The target is a DUF5615 domain-containing protein from Methylococcales, or possibly one domain of it. Its binding site combines the exposed edge of a β-strand with neighbouring helices and loops. All structures and outcomes here are computed predictions, with no experimental check.

Target sequence: MRFLVDAQLPIGLARMLQQQGHESFHVDDLKMMQTPDREIYAWAKQNQSVIISKDEDFVILHNADDNPCVLCWIRVGNTRRKDLLEWFERLLPLIEEKILAGERLLELI

Starting design, a 78-residue minibinder: FKIRVYRRRRIRLPGGAVVYIIVNEEDAIYPYFYVRSRGRLRPFRIPRRIRRRIRRRLEEEDEEEEEEVIRIIERLLQ

Folding the sequences together gives this model.
Amino acid sequence: MRFLVDAQLPIGLARMLQQQGHESFHVDDLKMMQTPDREIYAWAKQNQSVIISKDEDFVILHNADDNPCVLCWIRVGNTRRKDLLEWFERLLPLIEEKILAGERLLELI
Amino acid sequence: FKIRVYRRRRIRLPGGAVVYIIVNEEDAIYPYFYVRSRGRLRPFRIPRRIRRRIRRRLEEEDEEEEEEVIRIIERLLQ
Repeated sequence: MRFLVDAQLPIGLARMLQQQGHESFHVDDLKMMQTPDREIYAWAKQNQSVIISKDEDFVILHNADDNPCVLCWIRVGNTRRKDLLEWFERLLPLIEEKILAGERLLELI
Repeated sequence: FKIRVYRRRRIRLPGGAVVYIIVNEEDAIYPYFYVRSRGRLRPFRIPRRIRRRIRRRLEEEDEEEEEEVIRIIERLLQ
């Protein structure tokens, strides 16, 4: 599976996903730290990528799209970077299960 | 920790307009619905009290209740 991690999330999240065997990028890896959300979304669609973000703007883009890319919408508040990575890693098998089952919008709480 | 999944639920209005409401597996309603207009989906906010009314009606999975949801959406579009 290919993931695109938004700017507000740690680069280490993309690296953990790589260690788990996924093709994963942080927007910084793609030189997209200053890129508008609509262009990041378009890249993710073109590259069949799962977006990981805290930003509700991606939810709005997703919901307005007839054939949306998968979005993992993180709803946890401010947490230590280490705790966020551990939390996401523990959810990852269930995230994969839901995506393989055809779900396209996942709210992670 | 928990994962909620959201799906679009398509509603066809009298007059032929198509509306999408965004619903999770517990029938909770995302705060916006979307209307197809000139090839675009346009968002409209749903107040919390109205979301609860829509949720209750969708849980019944009944033609009469769907017609009431349609009436609620039409009122929001005015």

The binder's first strand pairs with the target's edge strand, making backbone hydrogen bonds to L105, E107 and I109. Each round changes binder residues in the working design, the best so far, and is compared with it.

What does I3→S + V5→I do in the first strand? The pair is predicted to be very harmful. I3 nestles among the target's L91, L94, I95, L106 and L108, while V5 meets its K98 and E103. Small, polar serine probably leaves that greasy pocket underfilled, and the model no longer places the binder reliably.

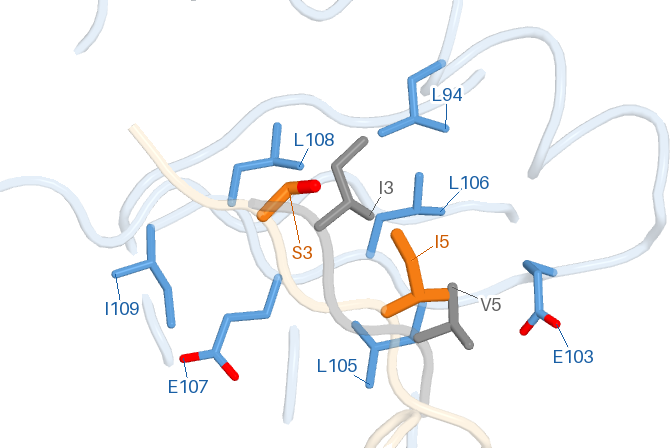
I3→S + V5→I near target L94, E103 and L105 to I109, with old side chains gray, new ones orange and target residues blue. Here and below, any dashes link polar atoms that lie close in one sampled model; the description keeps to bonds found in a majority of the models.

How about V5→N + Y6→F + L41→F? This round also comes out as very harmful, with no dependable pose. Y6 lies against the target's L105 and hydrogen-bonds to its E107, a bond phenylalanine's ring cannot make. V5 turns polar, and L41, resting on target A64, grows bulkier, so the cause is unclear.

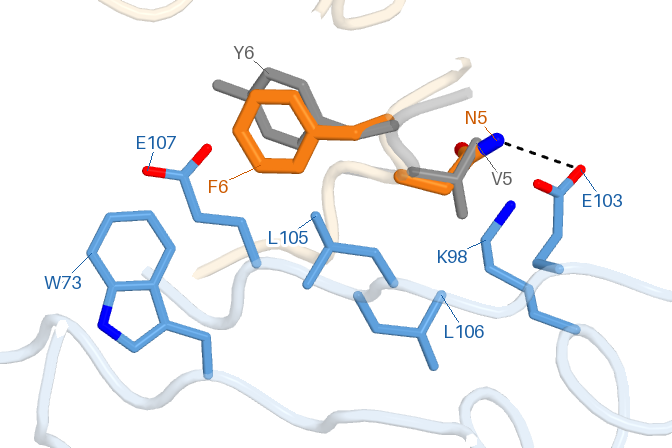
Y6→F + V5→N beside target K98, E103, L105 and E107.

What happens with Y6→A + I22→K + L41→M? The prediction is of a very harmful change. Alanine removes the ring covering target L105, and lysine puts a charge where I22, on the second strand, touches target N63. Either could explain why the binder's position becomes uncertain.

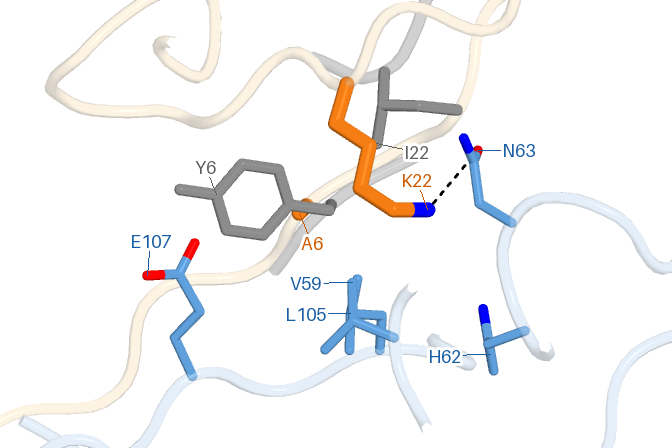
Y6→A + I22→K with target N63, L105 and E107.

Where does F1→I + R36→E + L41→Y lead? It is predicted to be harmful, and the docking is unsettled. F1 leans on the target's W87, R90 and L91, which a shorter side chain may struggle to reach. R36 forms a salt bridge with target D66, so glutamate would turn attraction into repulsion.

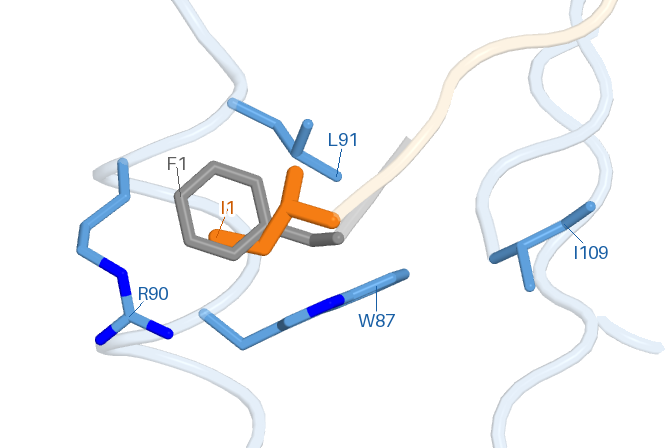
F1→I next to target W87, R90 and L91.

And V5→K + R7→I + Y30→E? Together they are predicted to be very harmful, leaving no trustworthy pose. Isoleucine cannot keep R7's salt bridge to target E103, and K5 would approach the like-charged target K98. Y30 touches the target's V59 and W73 and hydrogen-bonds to its E56, which would probably repel a glutamate.

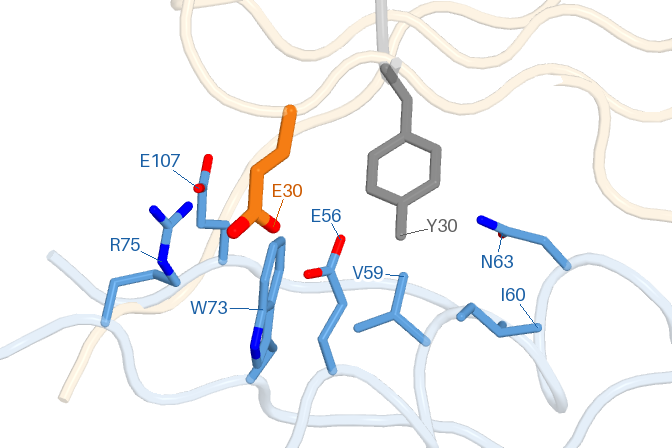
Y30→E, laid onto the earlier design's pose, near target E56, V59 and W73.

How does F1→A + R8→E + L41→V fare? The model rates it very harmful and cannot settle on a complex. Alanine gives up most of the surface facing target W87. R8 hydrogen-bonds to the backbone of the target's D65 and D66, an acidic loop likely to be a poor neighbour for glutamate.

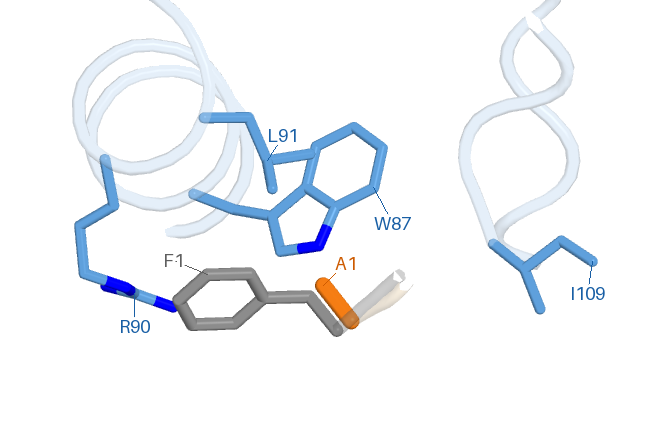
F1→A facing target W87, R90 and L91.

What comes of V5→I + I22→L? The pair is predicted to be harmful, with an unreliable pose. Both substitutions stay hydrophobic, and the old contacts with target K98, E103 and N63 offer no clear explanation. Exact shape may matter, or leucine's weaker preference for strands.

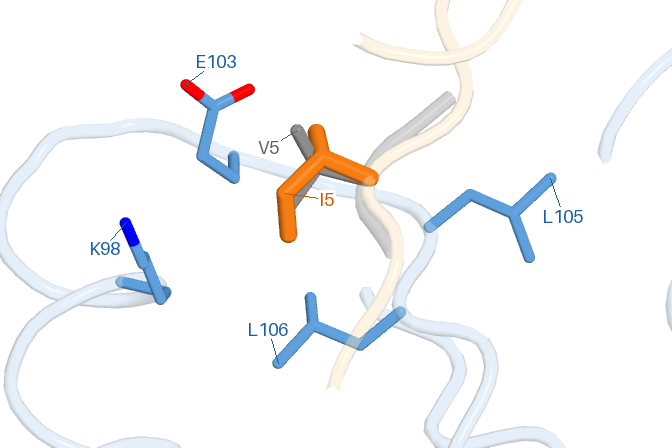
V5→I beside target K98 and E103.

What is the effect of K2→R + R4→G? A harmful one, according to the model, which loses track of the binding arrangement. These residues pair through their backbones with target I109 and E107, respectively. Glycine removes R4's salt bridge to E107 and probably loosens the strand too.

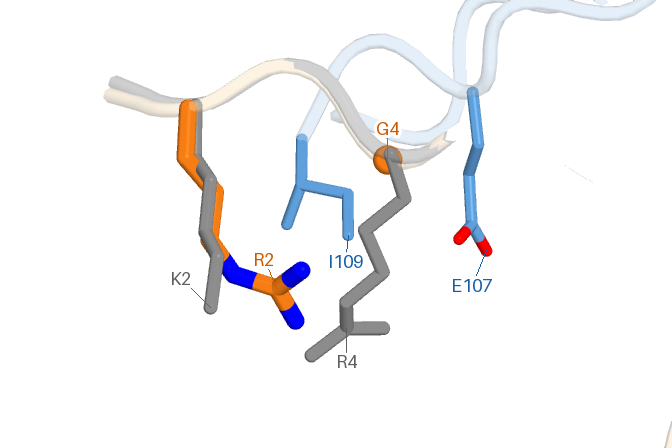
R4→G + K2→R across from target E107 and I109.

What about I3→Y + Y6→R + L41→V? The combination is predicted to be very harmful, and no clear pose emerges. Tyrosine may be too large and polar for the target pocket that holds I3. Arginine could in principle pair with target E107, but it gives up Y6's flat ring against target L105.

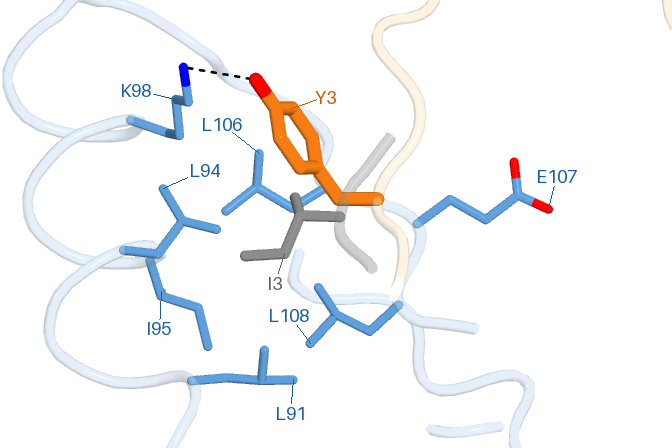
I3→Y among target L91, L94, I95, L106 and L108.

How does K2→R + V5→S turn out? It is harmful in the prediction, with the binder's placement in doubt. Arginine keeps the charge opposite target I109, while serine offers less surface to target K98 and E103. Valine also favors strands more than serine does, which may contribute.

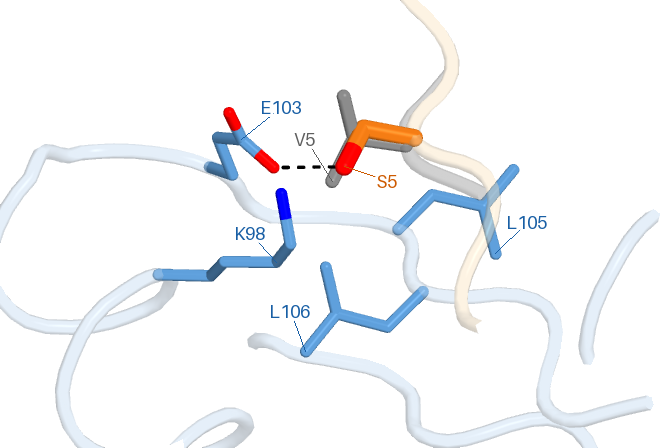
V5→S near target K98 and E103.

What follows from R10→E + A28→R, in the first strand and a loop? This pair is predicted to be helpful and joins the working design. Neither position touches the target consistently, before or after, so their contacts do not explain the gain. Glutamate might ease repulsion within the binder's arginine-rich strand.

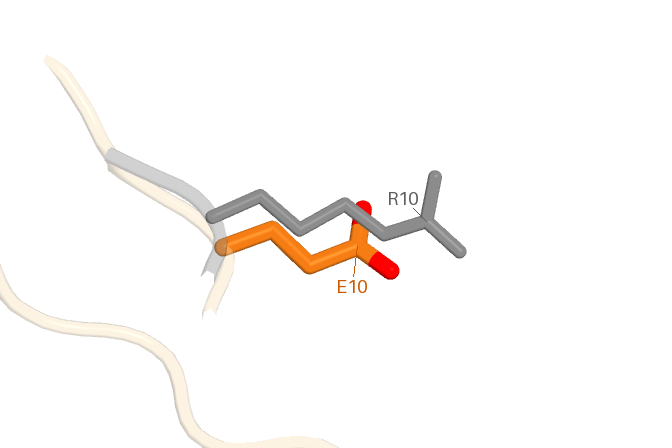
R10→E, with no target residue close enough to draw.

What does F1→L + I3→S bring? The result is predicted to be very harmful, without a credible pose. Both side chains shrink over the hydrophobic patch around target L91. Serine at position 3 has now appeared in two large setbacks, making it a suspect, though it is never tested alone.

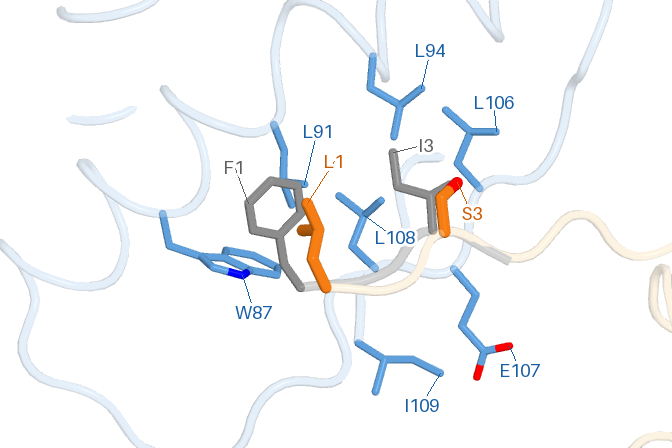
I3→S + F1→L near target W87, L91, L94 and L108.

How does the design respond to Y6→N + I22→D + Y30→F? The set is predicted to be harmful, though a pose survives. N6 still touches target L105 but loses the backbone pairing with it and the contact with target E107. D22 only grazes target N63. F30 gives up the hydrogen bond to target E56 while lying against the target's E56, V59, I60 and W73.

Elsewhere, binder Y34 gains a hydrogen bond to the backbone of target I60, and R8 loses the salt bridge it makes to target D66 in the working design. The losses appear to outweigh the gains.

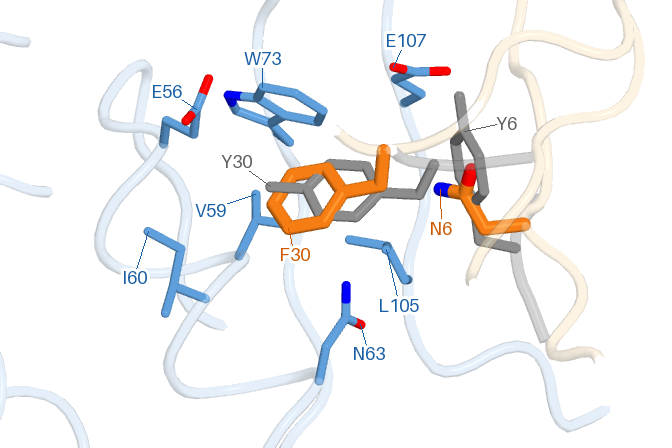
Y30→F + Y6→N with target E56, V59, I60, W73, L105 and E107.

And K2→G + V5→T + R8→N? The model finds this very harmful and gives no firm pose. Glycine may fray the pairing with target I109, threonine adds polarity where V5 sat, and neutral asparagine cannot keep R8's salt bridge to target D66.

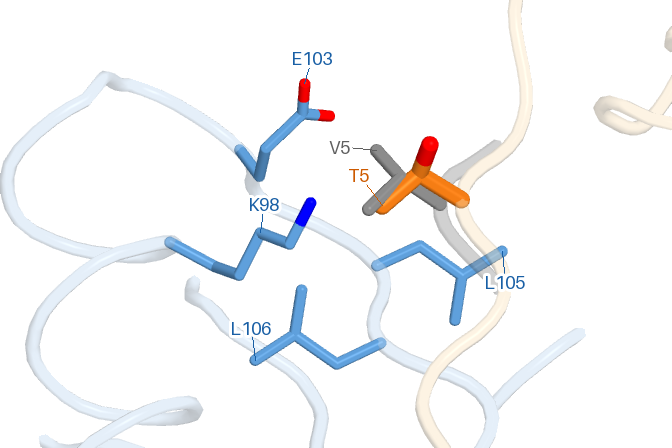
V5→T beside target K98 and E103.

What happens with I3→K + R4→H? These substitutions are predicted to be very harmful, leaving the complex ill defined. Lysine would bring a charge into the target's leucine-lined pocket. Histidine, shorter and mostly neutral, is probably a weak replacement for arginine opposite target E107.

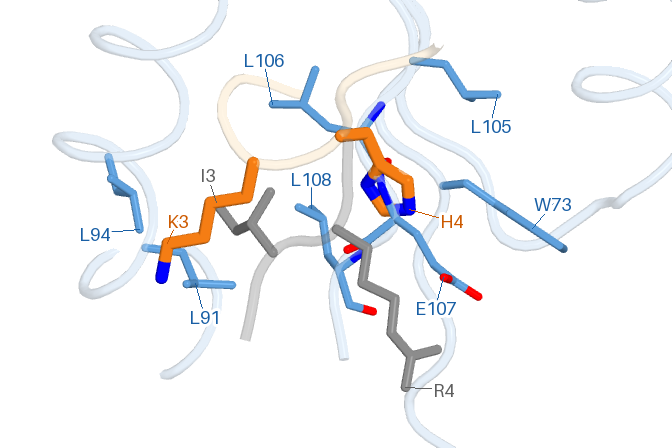
I3→K + R4→H, laid onto the earlier design's pose, near target L91, L94, L106 and E107.

Where does Y20→L + R36→V take the design? The change is predicted to be very harmful, and the docking becomes uncertain. Y20 only brushes target D66, whereas R36 forms a salt bridge with it. Losing that charge pair is a plausible cause, though removing the tyrosine could also disturb the binder's own sheet.

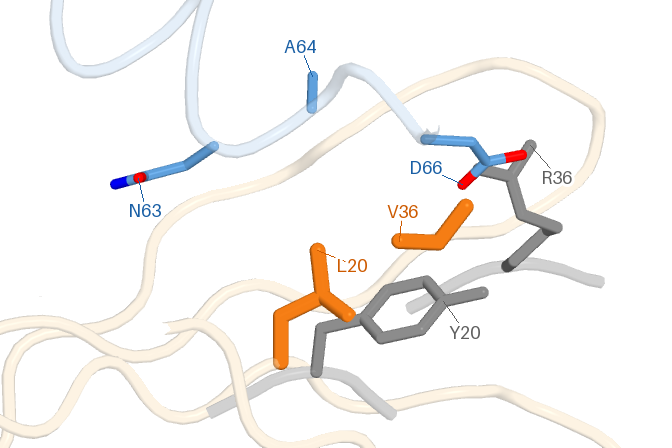
R36→V + Y20→L near target N63, A64 and D66.

What does F1→M + Y30→L + E59→R do? It is predicted to be very helpful, and all three substitutions are kept. Long, flexible methionine preserves the contacts with target W87, R90 and L91. L30 stays against target W73 but lets go of the target's E56 and V59. Binder position 59, in a helix, has no lasting target contact either way.

Meanwhile, binder K2 settles against target I109, and binder P43 against target I60. The interface may fit together better overall, but no single substitution can take the credit.

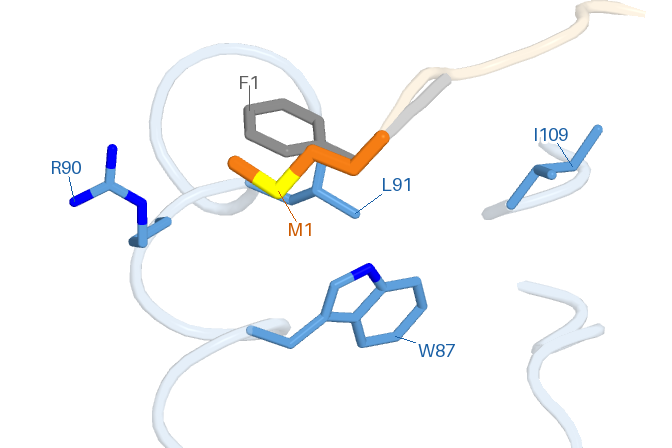
F1→M beside target W87, R90 and L91.

The best design therefore carries F1→M + R10→E + A28→R + Y30→L + E59→R. It is predicted to be far better than the start, with a confidently modelled interface.

Final sequence: MKIRVYRRREIRLPGGAVVYIIVNEEDRILPYFYVRSRGRLRPFRIPRRIRRRIRRRLREEDEEEEEEVIRIIERLLQ

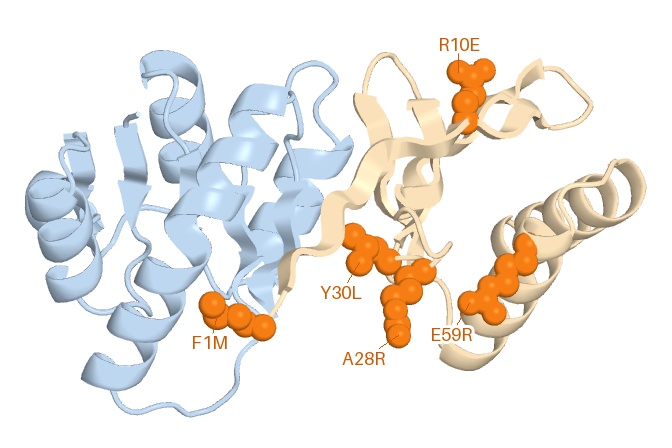
The whole final complex, with the target pale blue, the binder pale orange and side chains that differ from the start as orange spheres.

So what does this target want? Since substitutions always come in groups, the lessons for individual positions are inferences. The predictions favor a binder strand paired with target L105, E107 and I109 through Y6, R4 and K2. Isoleucine at binder position 3 fills the hydrophobic pocket, valine suits position 5, and Y6 supplies both a ring and a hydrogen bond. Methionine or phenylalanine at position 1 covers target W87 and L91.

Around this core, the predictions favor binder arginines facing target acids: R4 with E107, R7 with E103, and R8 and R36 with D66. Binder I22, Y34 and L41 cover the target's N63 and A64, while Y32 and P43 meet its I60. Binder position 30 can be a leucine against target W73, with no hydrogen bond to target E56.

The modelled setbacks argue against glycine in the pairing strand, polar or oversized residues in the pocket, and acidic side chains facing the target's acidic patches. Even conservative swaps at binder positions 5, 22 and 41 call for caution, as every variant altering them is predicted to be harmful.